Interviewer: The starting design is an antibody Fv against an M48 family peptidase from Chloroflexota.

Target: MDRTVLRSLVDCWAERLGATVRQVRVQRMRRKWASLSSKGTLTLAQDLLTLPQDLVEYAICHELLHQRFPDHSRGFQAMLSAWLPDWQARERRLMARMVS

Starting design: VH: EVQLQQSGPELVKPGASVKISCKASGYTLTVSFINWMKQSPEKSLEWIGEIYTYDGSTTDNQKFKAKATLTVDKSSSTAYMQLKSLTSEDSAVYYCARNSRYYWGQGTSVTVSS VL: DIVLTQSPASLAVSLGQRATISCRASESLEGPLGNRLQWYQQKPGQPPKVLIYAAKKLKSGVPARFSGSGSGTDFSLNIHPVEEDDIAMYFCQQNVTPKVTFGGGTKLEIK

This is the structural model for those sequences.
């Protein structure tokens, strides 16, 4: 995925959810697909960006909602369902890719 | 420096259809939500719907579902809205806007003359 | 649908004074990461231009004499001091859900 397209994707979903992202980084990550720092740095796994774009979108949305919902509470899931209705199918596909 | 350029004014007869274009310049419509709004002279702004340019999926205002069809051509960075079965109630200025609605096109006037 | 009720419909204010425009929502506008309420200015023959987003955040390049306040269901746009350039229509808009709605508008005039 091109870095210009990646930044557009992050900006699009941050705006949609009302999140703030100050910087996007791509790094090798072994245990997570994405993380978001308290300073607004969104870090994405390098191998995440080789996957279908809808899985990348899910990972981004998931991390952005943690700005307000630090766990996978009912509130977190309700917001995902309202703004990304097929999120559970995307999650299942993404988790299947971690088994290797 | 995002700019949205809309097609020109339309003067049409009742029952006709029109297709309004919204072309992005200085920005590629690869990953965007393009929103469409209607503004009549005596009414506030109404949201018609949005299209996600990645996969062409739409979220439509039920009021306009039978009236408006939203499409996008990513290769030309152009979003389209087709309005069909026009009546005088459809006479309005129509706007496209990108994502946050911070970047609006200049508007397209549609006049349906009886 | 979330109904946004603006008041007043028309407002005449002397240069240098304060203009206050109210927007009341039929239900809470608290979205995933804050209040989902914007304020727009529209001059004749032009598209709306955003002034305030997320209820209180000033859009880059907008003069500091514009400010937003409120939360939940009650919001206000403040213009102080009012200048001639501020003659326009003003709209509030919500996007707490994908279905967007707008207030009916407020016309600001100079006395």
């Amino acid at each position: 995925m091109d870095r210009t397209v990646l930044r557009s994707l992050v900006d699009c979903w941050a705006e949609r959810l009302g999140a703030t992202v100050r910087q996007v980084r791509v790094q090798r990550m072994r245990r997570k697909w994405a993380s978001l720092s308290s300073k607004g740095t969104l870090t994405l796994a390098q191998d995440l960006l080789t996957l279908p774009q809808d899985l990348v979108e899910y990972a981004i949305c998931h991390e952005l909602l943690h700005q307000r919902f630090p766990d996978h509470s009912r509130g977190f899931q309700a917001m995902l369902s309202a703004w990304l209705p097929d999120w559970q199918a995307r999650e299942r596909r993404l988790m299947a890719r971690m088994v290797s | 420096e995002v700019q949205l350029q809309q097609s020109g004014p339309e003067l049409v007869k009742p029952g006709a259809s029109v297709k309004i274009s919204c072309k992005a310049s200085g920005y590629t419509l690869t990953v965007s939500f393009i929103n469409w709004m209607k503004q009549s002279p005596e009414k506030s702004l109404e949201w018609i719907g949005e299209i996600y340019t990645y996969d062409g999926s739409t979220t439509d205002n039920q009021k306009f579902k039978a009236k408006a069809t939203l499409t996008v051509d990513k290769s030309s960075s152009t979003a389209y809205m087709q309005l069909k079965s026009l009546t005088s109630e459809d006479s309005a200025v129509y706007y496209c806007a990108r994502n946050s609605r911070y970047y609006w096109g200049q508007g397209t006037s549609v006049t349906v003359s009886s | 649908d979330i109904v946004l009720t603006q008041s007043p419909a028309s407002l005449a204010v002397s240069l240098g004074q304060r203009a206050t425009i109210s927007c009341r929502a039929s239900e809470s506008l608290e979205g995933p990461l804050g209040n989902r309420l914007q304020w727009y200015q529209q001059k004749p023959g032009q598209p709306p231009k955003v002034l305030i987003y997320a209820a209180k955040k000033l859009k880059s390049g907008v003069p500091a004499r514009f400010s937003g306040s409120g939360s939940g269901t009650d919001f206000s746009l403040n213009i102080h001091p009012v200048e001639e350039d501020d003659i326009a229509m003003y709209f509030c808009q919500q996007n707490v859900t994908p279905k967007v709605t707008f207030g009916g508008g407020t016309k600001l005039e100079i006395k």

How does it sit?

Designer: The structures and binding outcomes are all computational estimates, and none has been measured. Numbering runs sequentially along each chain; I call antibody residues heavy or light, and all others are the target's.

Heavy V31 and F33 lie along the target's first helix, where heavy E50 forms a salt bridge with R16 and heavy S100 hydrogen-bonds to E15. Heavy Y52 reaches W13 and E57. In CDR-L1, light E30 pairs with R68, and light P32 rests against M79 and W83.

Interviewer: Should I expect light L33Y to leave binding intact, or change it?

Designer: Leave it intact, by prediction. The tyrosine still covers G18 and A19, trading contact with Q67 and R68 for a hydrogen bond to the L64 backbone. The start remains our best design, the incumbent.

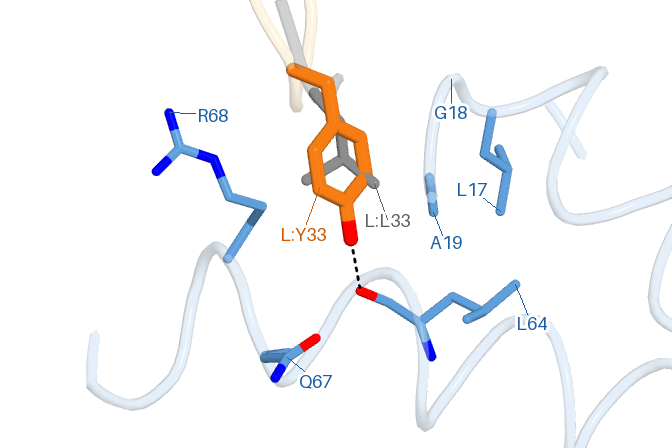
Light L33Y near target G18, A19 and L64, with the old side chain gray, the new one orange and the target blue. Only one of the repeated predictions is pictured each time, with dashes for its possible hydrogen bonds; only those that persist from model to model count as bonds in the text.

Interviewer: How would you categorise heavy Y52D with light G31S/L33V: affinity-enhancing, reducing or neutral?

Designer: Neutral, as modelled, so they aren't kept. Heavy D52 loses the ring's contacts and puts negative charge near E57. Light S31 leaves R68 for M79, and light V33 keeps only G18 and A19. New contacts, including a salt bridge from heavy R98 to E15, may compensate.

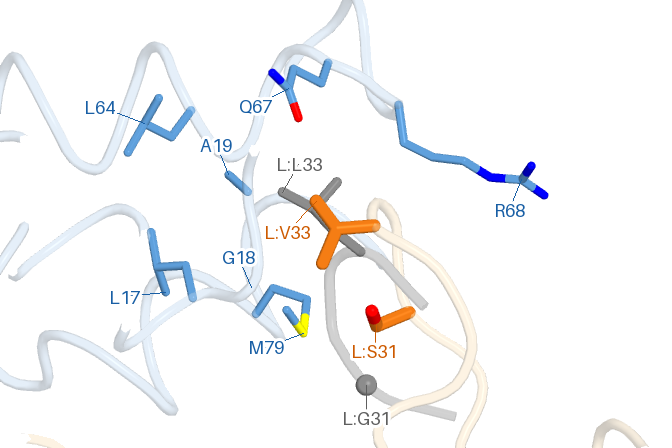
Light G31S/L33V with target G18, A19, R68 and M79.

Interviewer: Up, down or flat after heavy Y27Q with light T97L?

Designer: Predicted binding is down. Heavy Y27 only grazes S8, and glutamine loses even that, while light 97 stays marginal near W83. Heavy S100 loses its backbone hydrogen bond to E15, but that also happens in the previous design, so the cause is unclear.

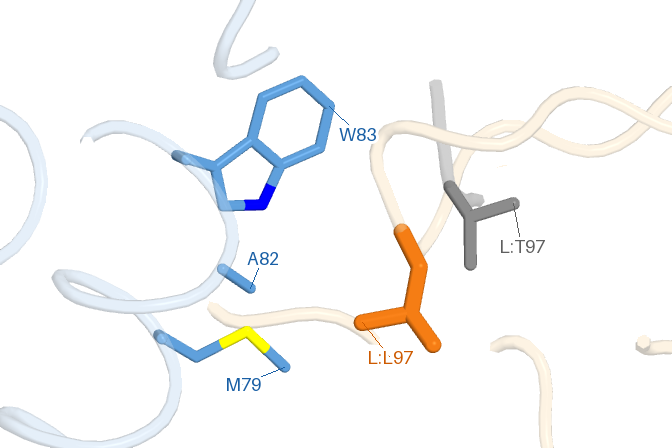
Light T97L beside target A82 and W83.

Interviewer: Does light P32K/L33G/P98R change binding?

Designer: For the worse, the prediction says. Light 32 moves from M79 and W83 to F69, glycine gives up the leucine's packing, and light R98 brings positive charge near R16. Any of these could contribute.

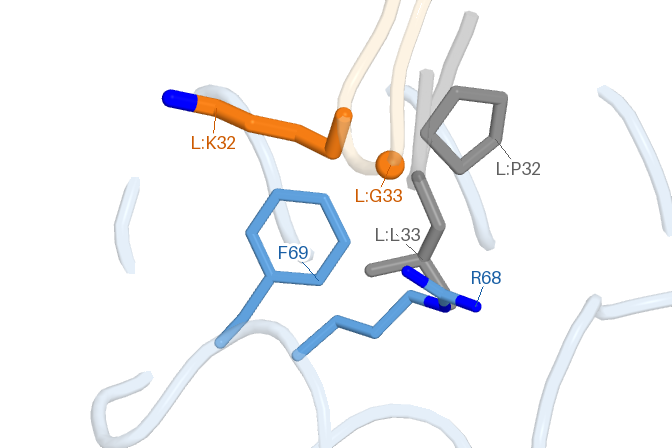
Light P32K/L33G near target R68 and F69, with the old binder laid onto the new pose.

Interviewer: Which category fits light P32V alone?

Designer: Strongly affinity-enhancing in the model, and it becomes the incumbent. Valine leaves the proline's M79 and W83 patch for L17 and A19. Light L33 exchanges R68 for T20, and light E30 gains a backbone hydrogen bond to R68. Removing proline's constraint probably lets the loop seat a small hydrophobic side chain more snugly.

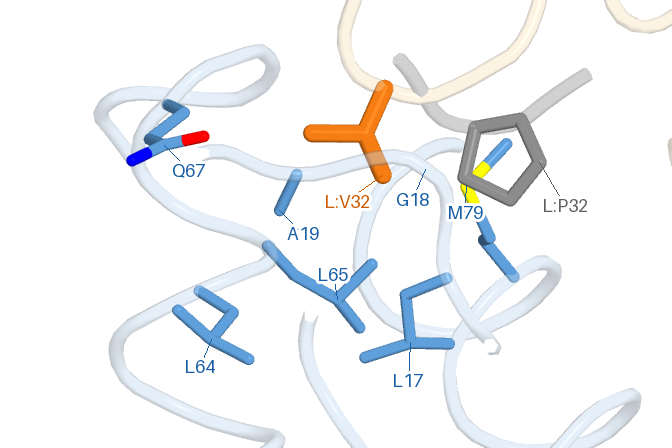
Light P32V among target L17, A19 and M79.

Interviewer: Which way does binding go with heavy S100T and light G31S/P98E?

Designer: Far down, as computed. Heavy T100 keeps hold of E15, but light E30 and S31 lose their bonds to R68, and light V32 slips off L17. Light E98 hardly reaches A82 and W83, where proline sits closely. I suspect the light substitutions, though neither is isolated.

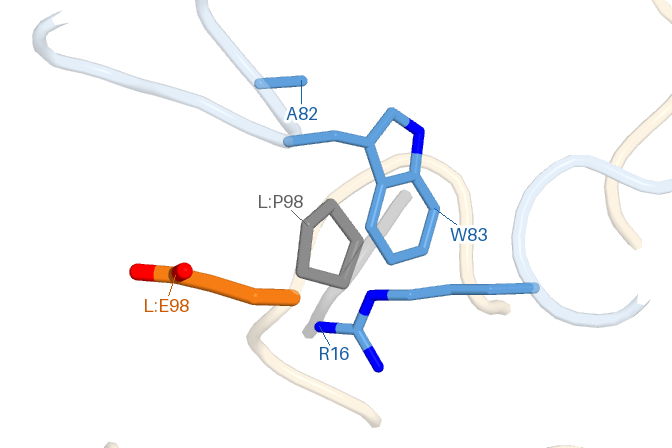
Light P98E with target R16, A82 and W83.

Interviewer: Should heavy N99Y leave binding intact?

Designer: Yes, it's expected to. This CDR-H3 position swaps a hydrogen bond to E15 for ring contacts with R16 and W83, apparently an even trade. The incumbent keeps its asparagine.

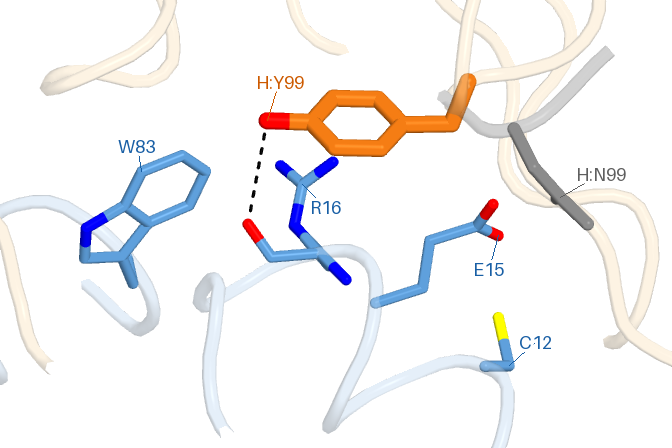
Heavy N99Y near target E15, R16 and W83.

Interviewer: Is heavy E50I enhancing, reducing or neutral?

Designer: Sharply affinity-reducing, by prediction. Isoleucine still touches R16 but cannot pair with its charge, and light E30 and G31 lose their backbone hydrogen bonds to R68. The salt bridge looks like an anchor for the pose.

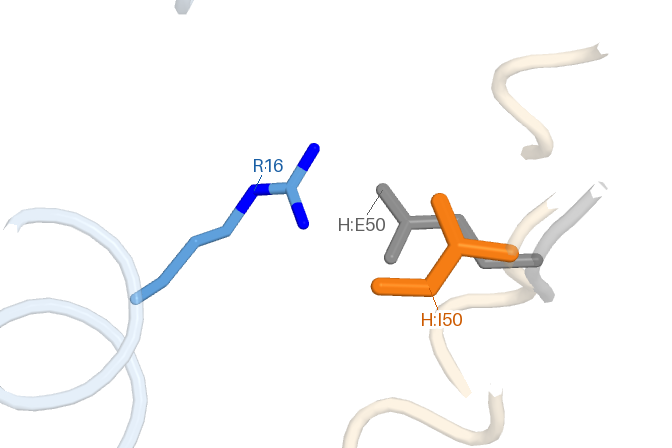
Heavy E50I beside target R16.

Interviewer: Up, down or flat for heavy Y52S?

Designer: Down, as modelled. The tyrosine lies against W13 and E57 and hydrogen-bonds to both; serine makes no lasting contact. That loss likely matters, although aspartate is tolerated here in the earlier combination, where other contacts appear.

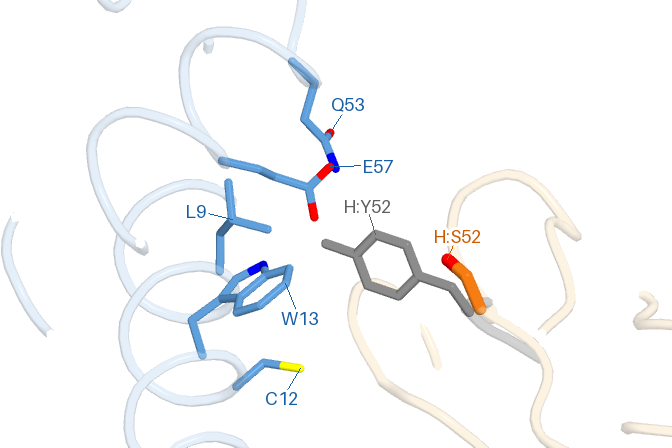
Heavy Y52S with target W13 and E57.

Interviewer: Would heavy F33I/Y52G preserve binding or change it?

Designer: Change it, much for the worse in the prediction. Glycine loses all the tyrosine's contacts, and isoleucine keeps C12 and R16 but not W13. Removing both rings seems to leave this face poorly covered.

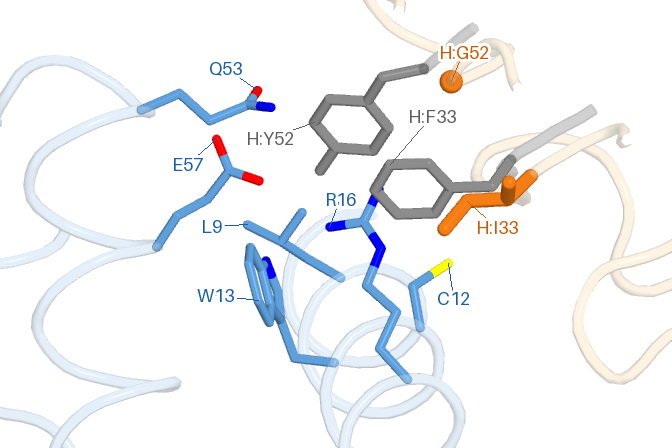
Heavy F33I/Y52G facing target C12, W13, R16 and E57.

Interviewer: How do you categorise heavy T28I/Y102R?

Designer: Affinity-enhancing, as computed, and both join the incumbent. Neither original residue holds the target, nor does the isoleucine, and the arginine just brushes E15. Charge attraction may help, but such sparse contacts don't establish why.

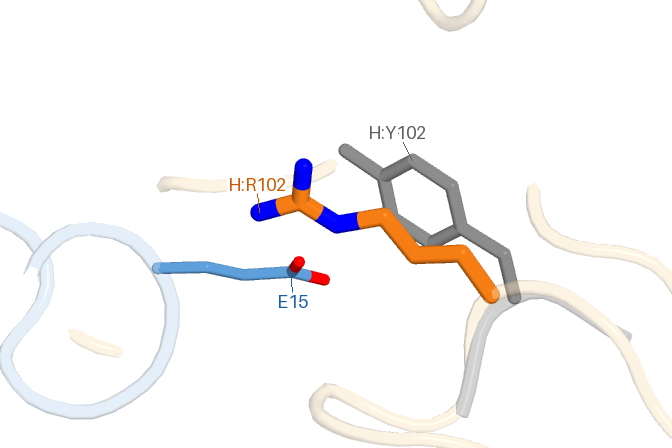
Heavy Y102R near target E15.

Interviewer: Where does binding go after heavy E50Y/Y54N with light E30Q?

Designer: Down, by prediction. Heavy N54 replaces packing on Q53 with hydrogen bonds to Q53 and E57. However, the salt bridges to R16 and R68 both vanish, though hydrogen bonds to each remain. Lost charge pairing may outweigh the gains.

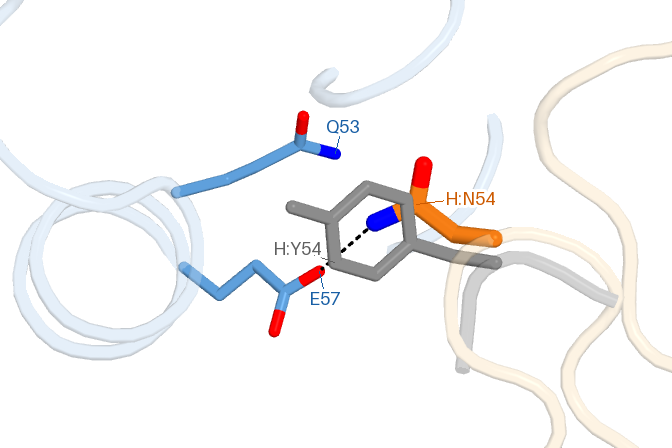
Heavy Y54N with target Q53 and E57.

Interviewer: Does light E30L alone leave binding intact?

Designer: Intact in the model, and the incumbent stands. Leucine loses the R68 salt bridge but retains the packing and backbone hydrogen bond. That charge pair appears dispensable, which points toward the heavy substitutions in the previous design.

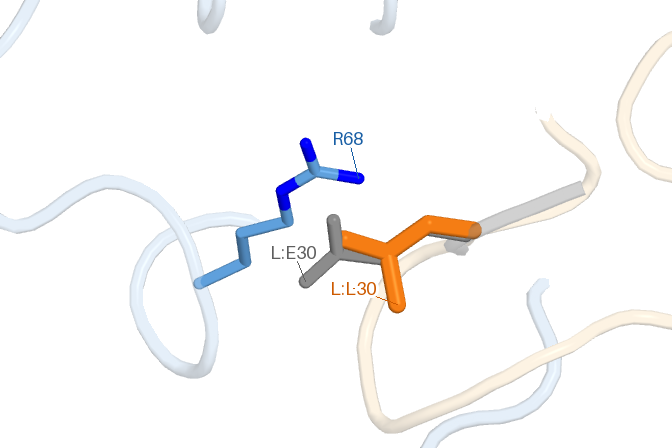
Light E30L against target R68.

Interviewer: What category for heavy F33Y/T53P with light G34N?

Designer: Predicted affinity-enhancing, so all three carry forward. Unlike the glycine, light N34 engages G18, hydrogen-bonding through both backbone and side chain. Heavy Y33 keeps R16 but leaves C12 and W13, heavy 53 stays out of contact, and heavy I28 now meets T4 and V5. The G18 bonds are a plausible reason, but the credit can't be divided.

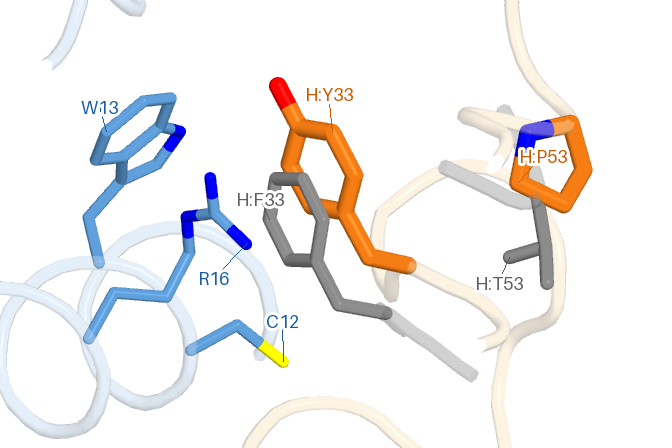
Heavy F33Y/T53P with target C12, W13 and R16.

Interviewer: Up, down or flat with light N34Y/T97Y?

Designer: Far down, as modelled. Light Y34 keeps the backbone pairing with G18 and adds A19, but loses the side-chain hydrogen bond. Light 97 remains peripheral. Heavy I28 also lets go of T4 and V5, and heavy T30 of Q53, so the added bulk may shift the pose.

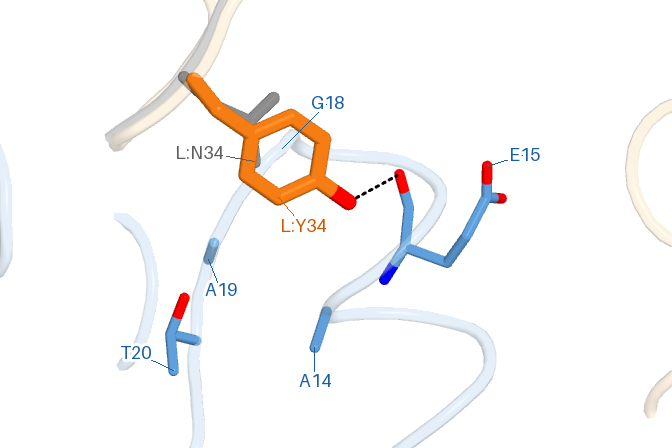
Light N34Y beside target G18 and A19.

Interviewer: Should I expect light L33R/T97D to change binding?

Designer: No, the prediction leaves it intact, and neither is kept. Arginine retains the G18 backbone bond and Q67 contact, exchanging T20 for A19. Aspartate, like threonine, only skims A82 and W83.

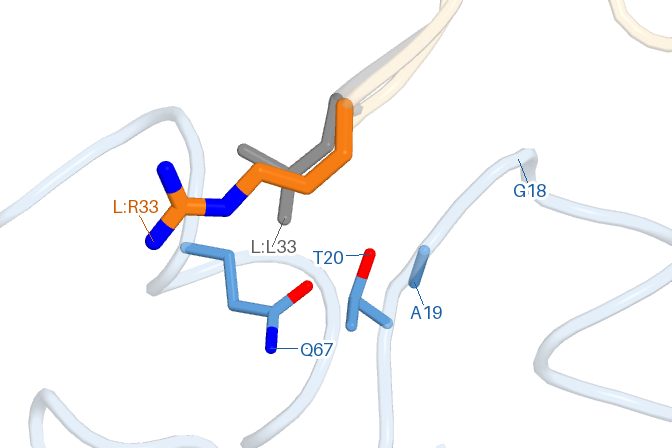
Light L33R with target G18, A19, T20 and Q67.

Interviewer: Which design is best overall?

Designer: The one carrying heavy T28I/F33Y/T53P/Y102R and light P32V/G34N. It is predicted to bind far better than the start, with a confidently modelled interface in which heavy R102 forms a salt bridge with E15.

Final design: VH: EVQLQQSGPELVKPGASVKISCKASGYILTVSYINWMKQSPEKSLEWIGEIYPYDGSTTDNQKFKAKATLTVDKSSSTAYMQLKSLTSEDSAVYYCARNSRRYWGQGTSVTVSS VL: DIVLTQSPASLAVSLGQRATISCRASESLEGVLNNRLQWYQQKPGQPPKVLIYAAKKLKSGVPARFSGSGSGTDFSLNIHPVEEDDIAMYFCQQNVTPKVTFGGGTKLEIK

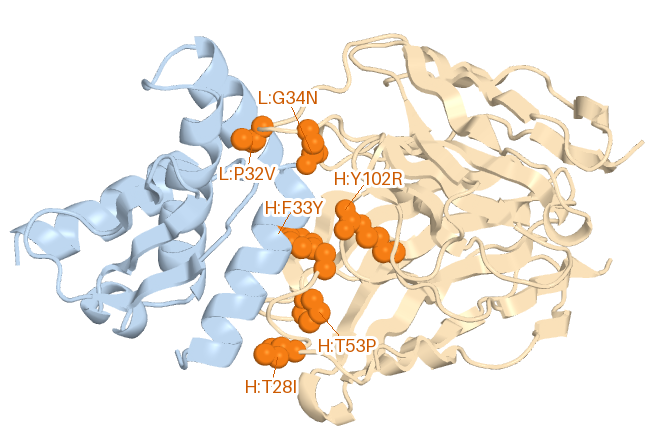
The final complex, with the target pale blue, the binder pale orange and the substituted side chains as orange spheres.

Interviewer: What does this target want from a binder?

Designer: Most clearly, the predictions favor a small hydrophobic valine at light 32 against L17 and A19, an acidic glutamate at heavy 50 opposite R16, and tyrosine at heavy 52 beside E57. From combined substitutions, they also favor asparagine at light 34 for the G18 backbone, arginine at heavy 102 near E15, an aromatic at heavy 33 over R16, and proline at light 98 by W83.

Light 30, light 33 and heavy 99 tolerate some variety. The predictions argue against removing the charge at heavy 50 or stripping the rings from heavy 33 and 52 and, more tentatively, against charge at light 98 or a bulky ring at light 34.